Mutating a minibinder against probable prefoldin subunit 6 from Protostomia

Target sequence: MGSEEFQKRLSQELDNMKNIQKSMQKAMAAKQTLDGQLSENNVVKEELEFLTPENKVYKMTGPVLVEQDIQEAKQNVEKRIMFISSEIKAMNYGKI

Starting binder: SDEKFEAVREFFEELAEEHGLEAEVIRLGRDDDDDDDDLFVILRKPNDKKTIKILIPGDFDVDDLEDVAEEVVDILLNN

The two are predicted to dock like this:
């Protein structure tokens, strides 16, 4: 194996390692974002569990606020938690 | 998008400062589809347990925030 051929192979392997490292950094950043969003949804779920009659939840619908049904708001948050959790699980297995 | 989140956060933080309120803007993310993240806003009157909580769907129009702000202030301060 000549010196030029060895240096070409080494350069190609270094490029491959760089691409793998870049993909791993991107995946780690995406997972960190999803973990943060999951944590925030759990905070909102707790807020909804302890609402008093004086503390209402609204939804912005165009230029107006519409009072939310609390059980519907809880269901929407739980649906988002499930979606985000499944995205995180897919990332943990998707590197296969 | 990060741009929509920052616009909402800055808008409600400025609104809160103007009216002597406390504001928190929470980024919820998507539920299965999507363009942009849903947001959750908590506004609180200091030294009072009254809060207003607002879900902002990701497809909201930024131009609607001023109309919503007028209603938010009315609910929280005139309630």
């Amino acid at each position: 194996m000549g010196s030029e051929e060895f240096q070409k192979r080494l350069s190609q392997e270094l490029d491959n390692m760089k691409n793998i490292q870049k993909s791993m950094q991107k995946a780690m950043a995406a997972k960190q974002t999803l973990d943060g969003q999951l944590s925030e949804n759990n905070v909102v779920k707790e807020e909804l569990e302890f609402l008093t009659p004086e503390n209402k939840v609204y939804k912005m619908t165009g230029p107006v606020l519409v009072e939310q049904d609390i059980q519907e708001a809880k269901q929407n948050v739980e649906k988002r938690i499930m979606f985000i959790s499944s995205e995180i699980k897919a990332m943990n297995y998707g590197k296969i | 998008s990060d741009e929509k989140f920052e616009a909402v956060r800055e808008f409600f933080e400025e609104l809160a400062e103007e009216h002597g309120l406390e504001a928190e803007v929470i980024r919820l993310g998507r539920d299965d589809d999507d363009d942009d993240d849903d947001l959750f806003v908590i506004l609180r009157k200091p030294n009072d347990k009254k809060t207003i909580k607002i879900l902002i769907p990701g497809d909201f129009d930024v131009d609607d925030l001023e109309d919503v702000a007028e209603e938010v202030v009315d609910i929280l301060l005139n309630n």

Nothing here rests on binding measurements; every structure and effect is predicted.

1. The binder's K53, in strand 3, pairs its backbone with target K56 and Y58 and rests against V57. Is K53Y bad news for predicted binding? Result: No, it is good news, and this design becomes the current lead. The tyrosine keeps the pairing, hydrogen-bonds to target E47 and lies against E47, L51, N55 and V57, probably suiting this mixed patch through its greasy ring and polar tip. Elsewhere, binder R44 gains a salt bridge to target E47 and binder I26 reaches target V44, while binder G29 loses its backbone hydrogen bond to target R80.

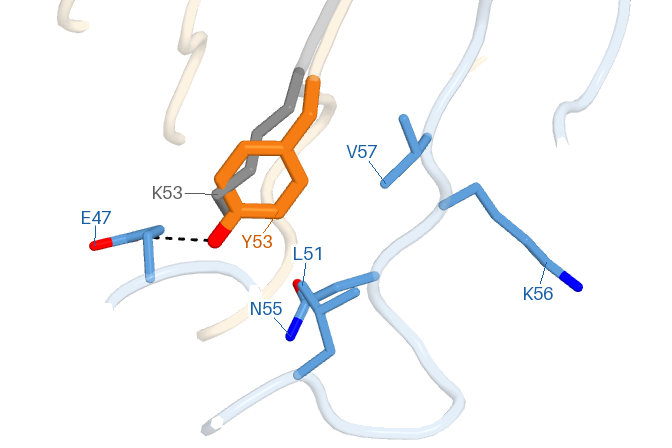
K53Y with target E47, L51, N55, K56 and V57, the old side chain in gray, the new in orange and target residues in blue. Dashes in these pictures mark polar contacts in a single prediction; the description keeps to bonds found in a majority of the models.

2. Binder L55, also in strand 3, makes backbone hydrogen bonds with target Y58 and M60 and touches K59. Does L55I retain, exceed or fall short of the current lead's predicted binding? Result: It retains it, and the lead stands. Isoleucine adds contact with target V57, but the backbone pairing, which probably matters more, is unchanged.

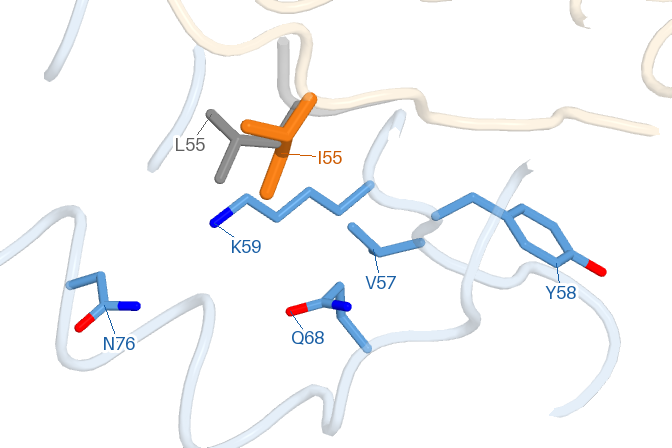
L55I with target V57, Y58 and K59.

3. Binder F40, in strand 2, leans on target V44, while binder L55 pairs with the target's strand. Is F40L/L55I a predicted improvement over the current lead? Result: No, it is a step backward and is dropped. L40 still meets target V44, and I55 keeps the pairing. Since L55I alone was neutral, suspicion falls on F40L, whose smaller side chain may fill the space less well.

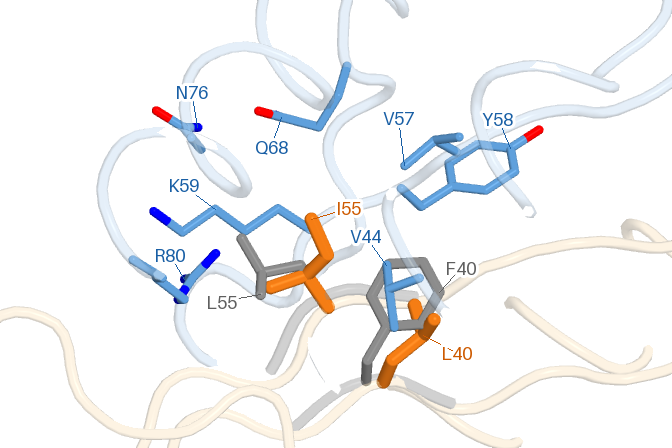
F40L/L55I with target V44, V57, Y58 and K59.

4. Binder I52, in strand 3, sits against target Y58. Does I52Y compromise binding in the model? Result: No, predicted binding is intact, though the mutation is not kept. The tyrosine leaves target Y58 and only grazes K56, suggesting that the original contact is dispensable.

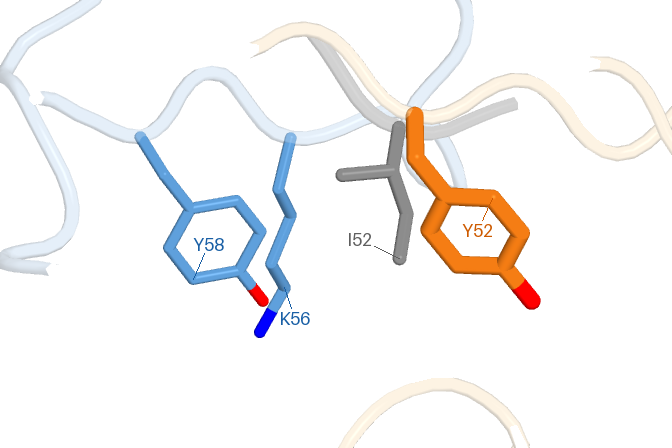
I52Y with target K56 and Y58.

5. Binder E71, in helix 2, touches target L65 and hydrogen-bonds to its backbone. With E71I, does predicted binding drop? Result: No, it holds steady, and the lead is unchanged. Isoleucine gives up the hydrogen bond but contacts both V64 and L65 of the target, plausibly an even trade.

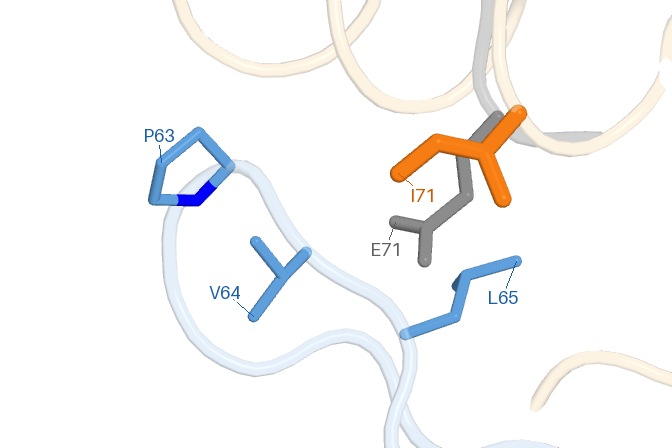
E71I with target P63, V64 and L65.

6. In a binder loop, D31 only brushes target N76, R80 and F83, and D33 has no lasting contact. Is D31M/D33P bad news for predicted binding? Result: No, it is good news, and both mutations enter the current lead. M31 settles against target F83, while P33 makes no consistent contact. Methionine suits an aromatic neighbor and proline may stiffen the loop, but their contributions cannot be separated.

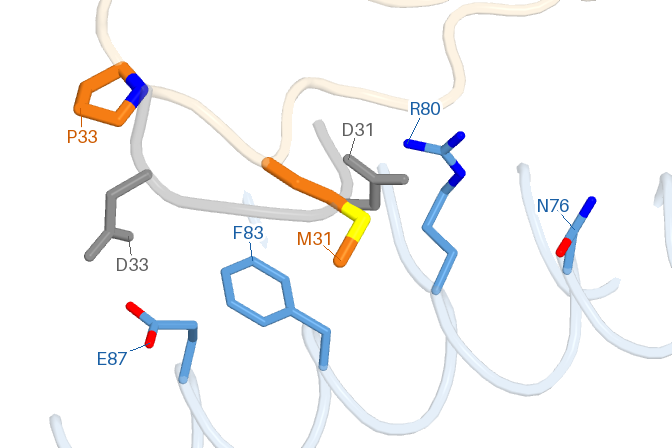
D31M/D33P with target N76, R80, F83 and E87.

7. Binder L55 pairs with target Y58 and M60, and binder D67, in helix 2, touches target P63. Does L55I/D67E retain, exceed or fall short of the lead's computed binding? Result: It retains it, and neither mutation is adopted. I55 adds target V57 and E67 stays on P63, so these conservative swaps seem to change little.

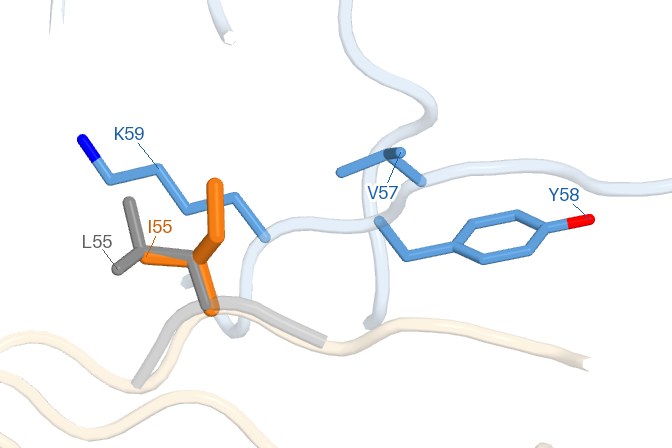
L55I with target V57, Y58 and K59.

8. Binder R27, in strand 1, makes only glancing contact with target E40. Is R27N expected to improve on the current lead? Result: No, it is on par and is set aside. Asparagine merely skims target Q37 and E40, so the positive charge apparently contributes little.

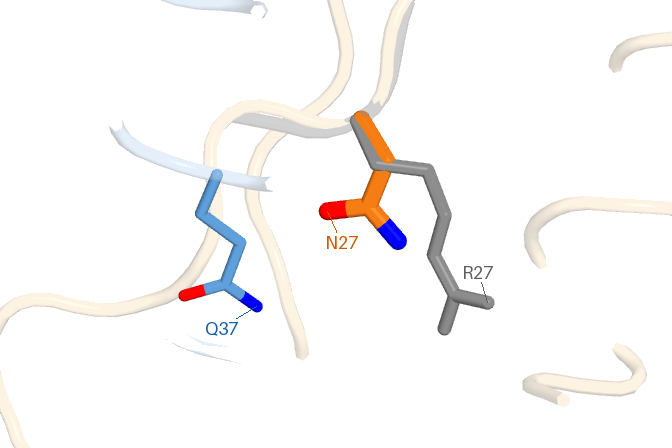
R27N with target Q37.

9. Binder L55 lies against target K59 within the strand pairing. Does L55I on its own compromise the current lead's modelled binding? Result: No, it is intact, and leucine stays. Contact with target V57 appears and binder L28 slips off target N41, with no evident net effect.

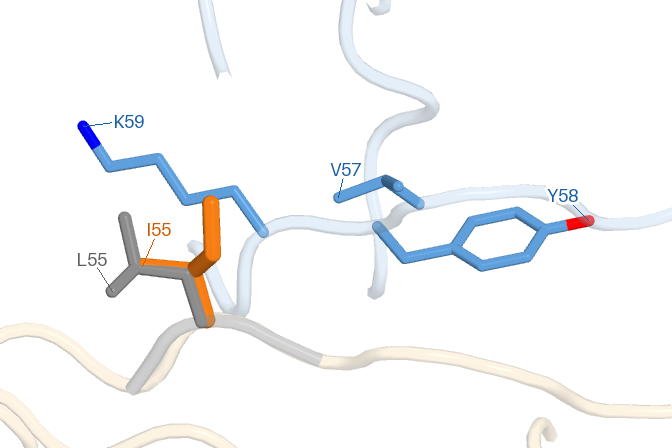
L55I with target V57, Y58 and K59.

10. Binder V68, in helix 2, nestles among target M60, P63 and L65. With V68I, does predicted binding drop? Result: No, it holds steady, and valine stays. The larger side chain also reaches target V64, but valine may already cover this hydrophobic patch adequately.

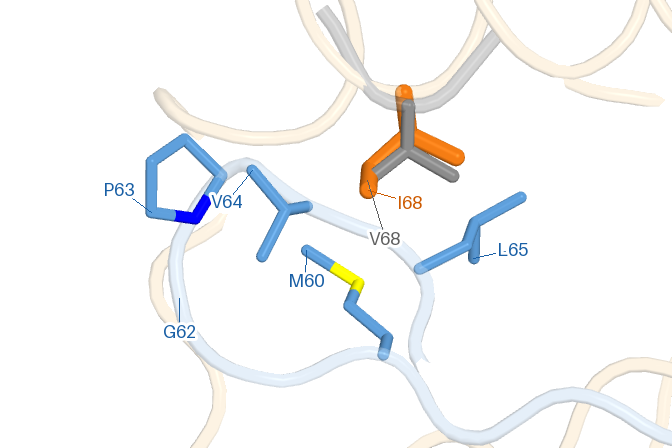
V68I with target M60, P63, V64 and L65.

11. Binder I52 still rests on target Y58 in the current lead. Is I52Y bad news for predicted binding in this setting? Result: No, neither good nor bad, and it is not kept. Y52 finds no stable partner, and binder Y53 loses its backbone bond to target K56. Why these losses cost nothing is unclear from the contacts.

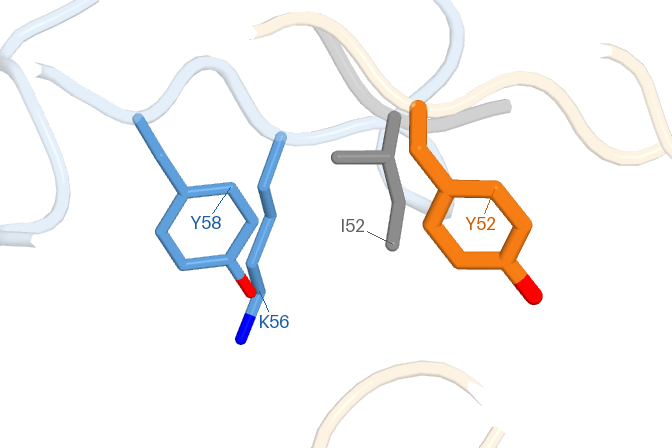
I52Y with target K56 and Y58.

12. Binder I52 and D67 touch target Y58 and P63, respectively. Does I52Y/D67E retain, exceed or fall short of the lead's predicted binding? Result: It retains it, leaving the lead in place. Y52 grazes target K56 and E67 remains on P63, consistent with both positions being tolerant.

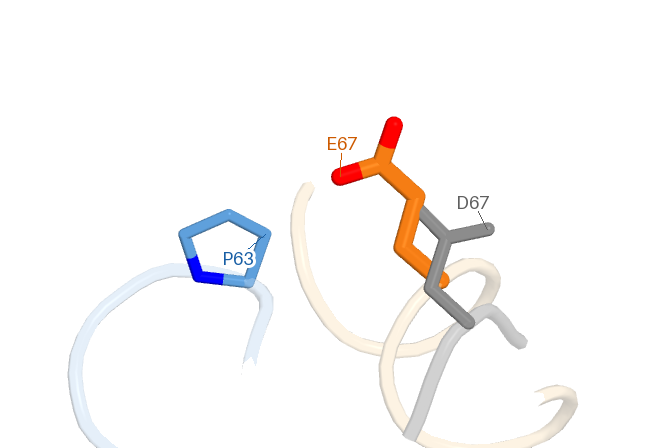
D67E with target P63.

13. Binder I42, in strand 2, lies against E47 on a target helix. Is I42M a computed improvement over the current lead? Result: No, it is on par and goes no further. Methionine touches the same glutamate, probably serving as an equivalent nonpolar surface.

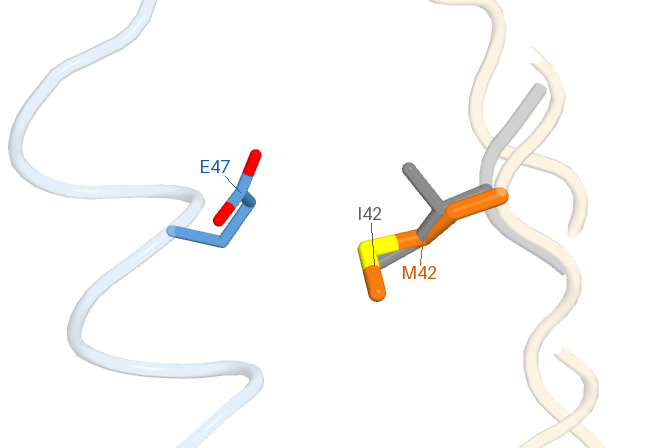
I42M with target E47.

14. Binder L55 offers its backbone to target Y58 and M60 and its side chain to K59. Does the polar substitution L55Q compromise predicted binding? Result: No, it is intact, and the lead stands. Glutamine preserves these contacts, although binder P57 loses touch with target K59. The backbone again seems to count for more than the side chain.

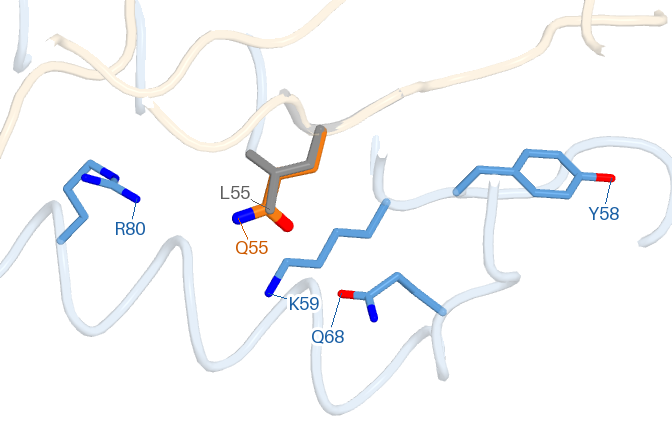
L55Q with target Y58 and K59.

15. Binder I75, in helix 2, contacts target Y58. With I75A, does modelled binding drop? Result: No, it holds steady, though alanine is not adopted. The short side chain hardly reaches target Y58, implying that this contact bears little load.

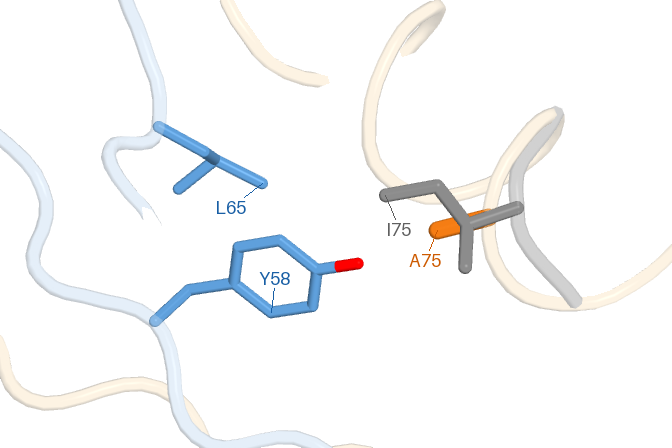
I75A with target Y58 and L65.

16. Binder K49, in a loop, lightly brushes target E54 and N55. Is K49R bad news for predicted binding? Result: No, neither good nor bad, so lysine stays. Arginine forms a salt bridge with target E54, but a charge pair between loops may gain little in competition with water.

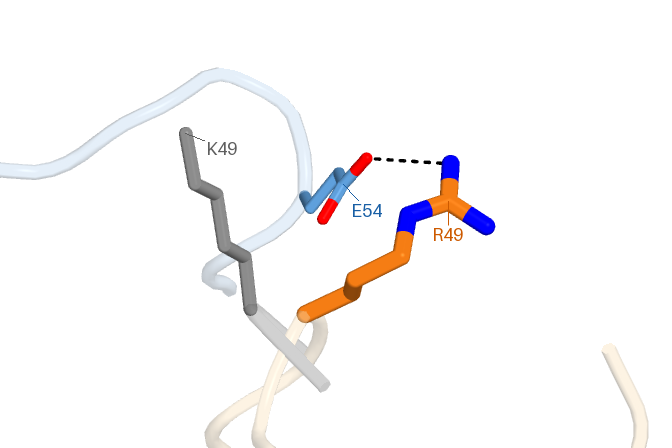
K49R with target E54.

17. Binder M31 rests on target F83, and binder I42 on target E47. Does M31I/I42Y retain, exceed or fall short of the lead's predicted binding? Result: It falls short and is discarded. I31 touches target K79 and F83, and Y42 stays on E47, but binder R44 loses its salt bridge to E47 and binder I26 leaves target V44. The bulky tyrosine may disturb its neighbors, though either mutation could be responsible.

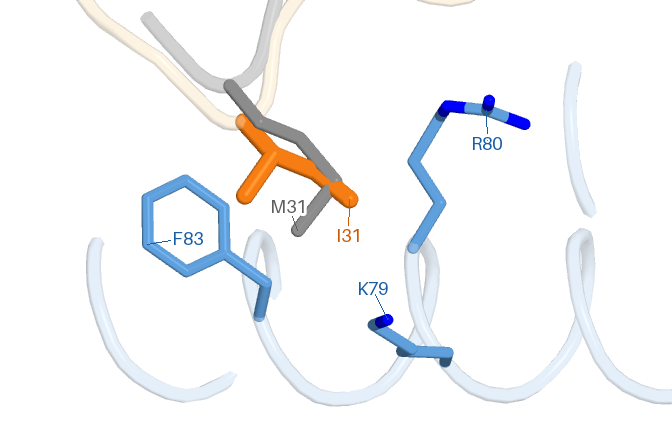
M31I with target K79, R80 and F83.

18. Binder D38, in strand 2, lies against target R80 and forms a salt bridge with it. Is D38K a predicted improvement over the current lead? Result: No, it is a step backward, and aspartate stays. The bridge disappears and lysine scarcely meets target R80, most likely because like charges repel. Binder P57 also loses contact with target K59.

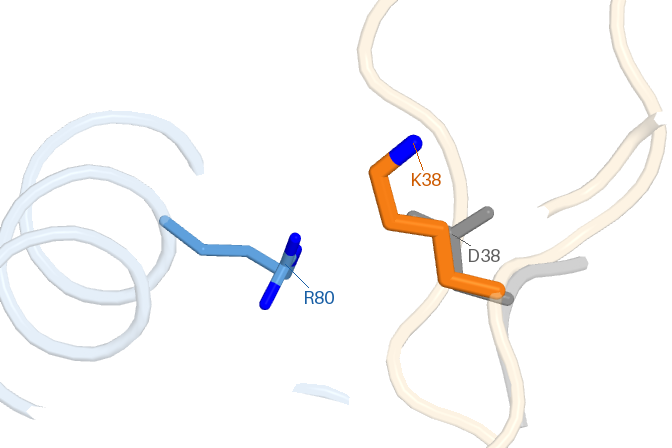
D38K with target R80.

19. The binder's loop residue M31 contacts target F83. Does M31F compromise predicted binding? Result: No, it is intact, and the lead is unchanged. Phenylalanine lies against both R80 and F83 of the target, apparently serving about as well as methionine.

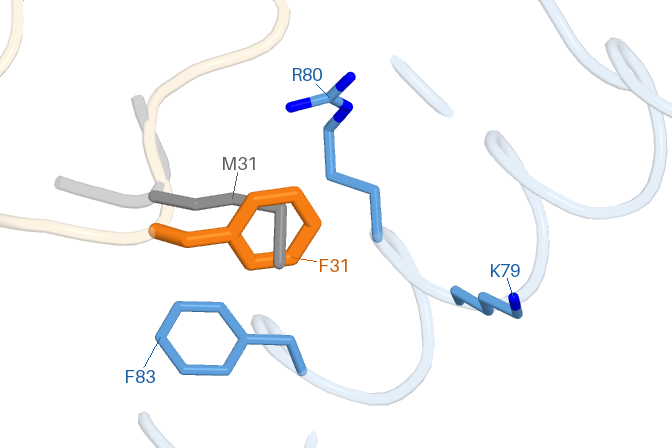
M31F with target K79, R80 and F83.

The best design overall is K53Y/D31M/D33P, which has a confidently modelled interface and is predicted to bind better than the starting binder.

Final sequence: SDEKFEAVREFFEELAEEHGLEAEVIRLGRMDPDDDDDLFVILRKPNDKKTIYILIPGDFDVDDLEDVAEEVVDILLNN

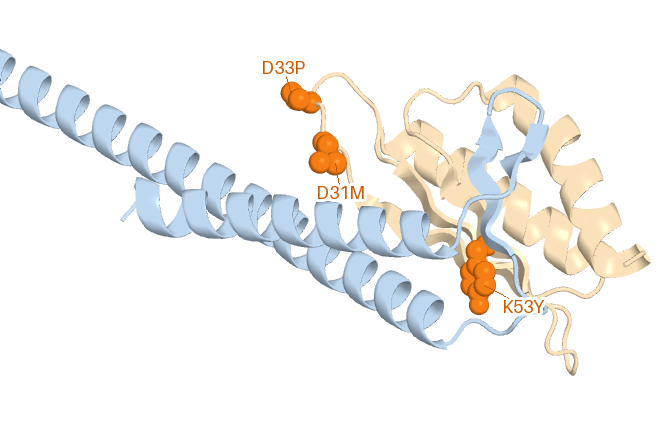
The final complex, with the target in pale blue, the binder in pale orange and side chains that differ from the start as orange spheres.

The predictions favor a binder that pairs its strand 3, through the backbones of positions 53 and 55, with target K56, Y58 and M60. Position 55 accepts leucine, isoleucine or glutamine, whereas position 53 does better with tyrosine than lysine, offering a ring to target L51 and V57 and a hydroxyl to E47. Nonpolar binder residues I56, P57, F60, L65 and V68 cover target M60, although only V68 was varied.

Along the target's helices, the models favor an acidic residue at binder position 38 facing target R80 and phenylalanine at 40 against target V44. They also favor methionine or phenylalanine at 31 beside target F83, each tested only with proline at 33. The designs predicted to bind worse suggest avoiding a positive charge at 38, leucine at 40 and the combination M31I/I42Y. The substitutions tried at binder positions 27, 49, 52, 67, 68, 71 and 75 make little computed difference, so an added contact alone is no promise of stronger predicted binding.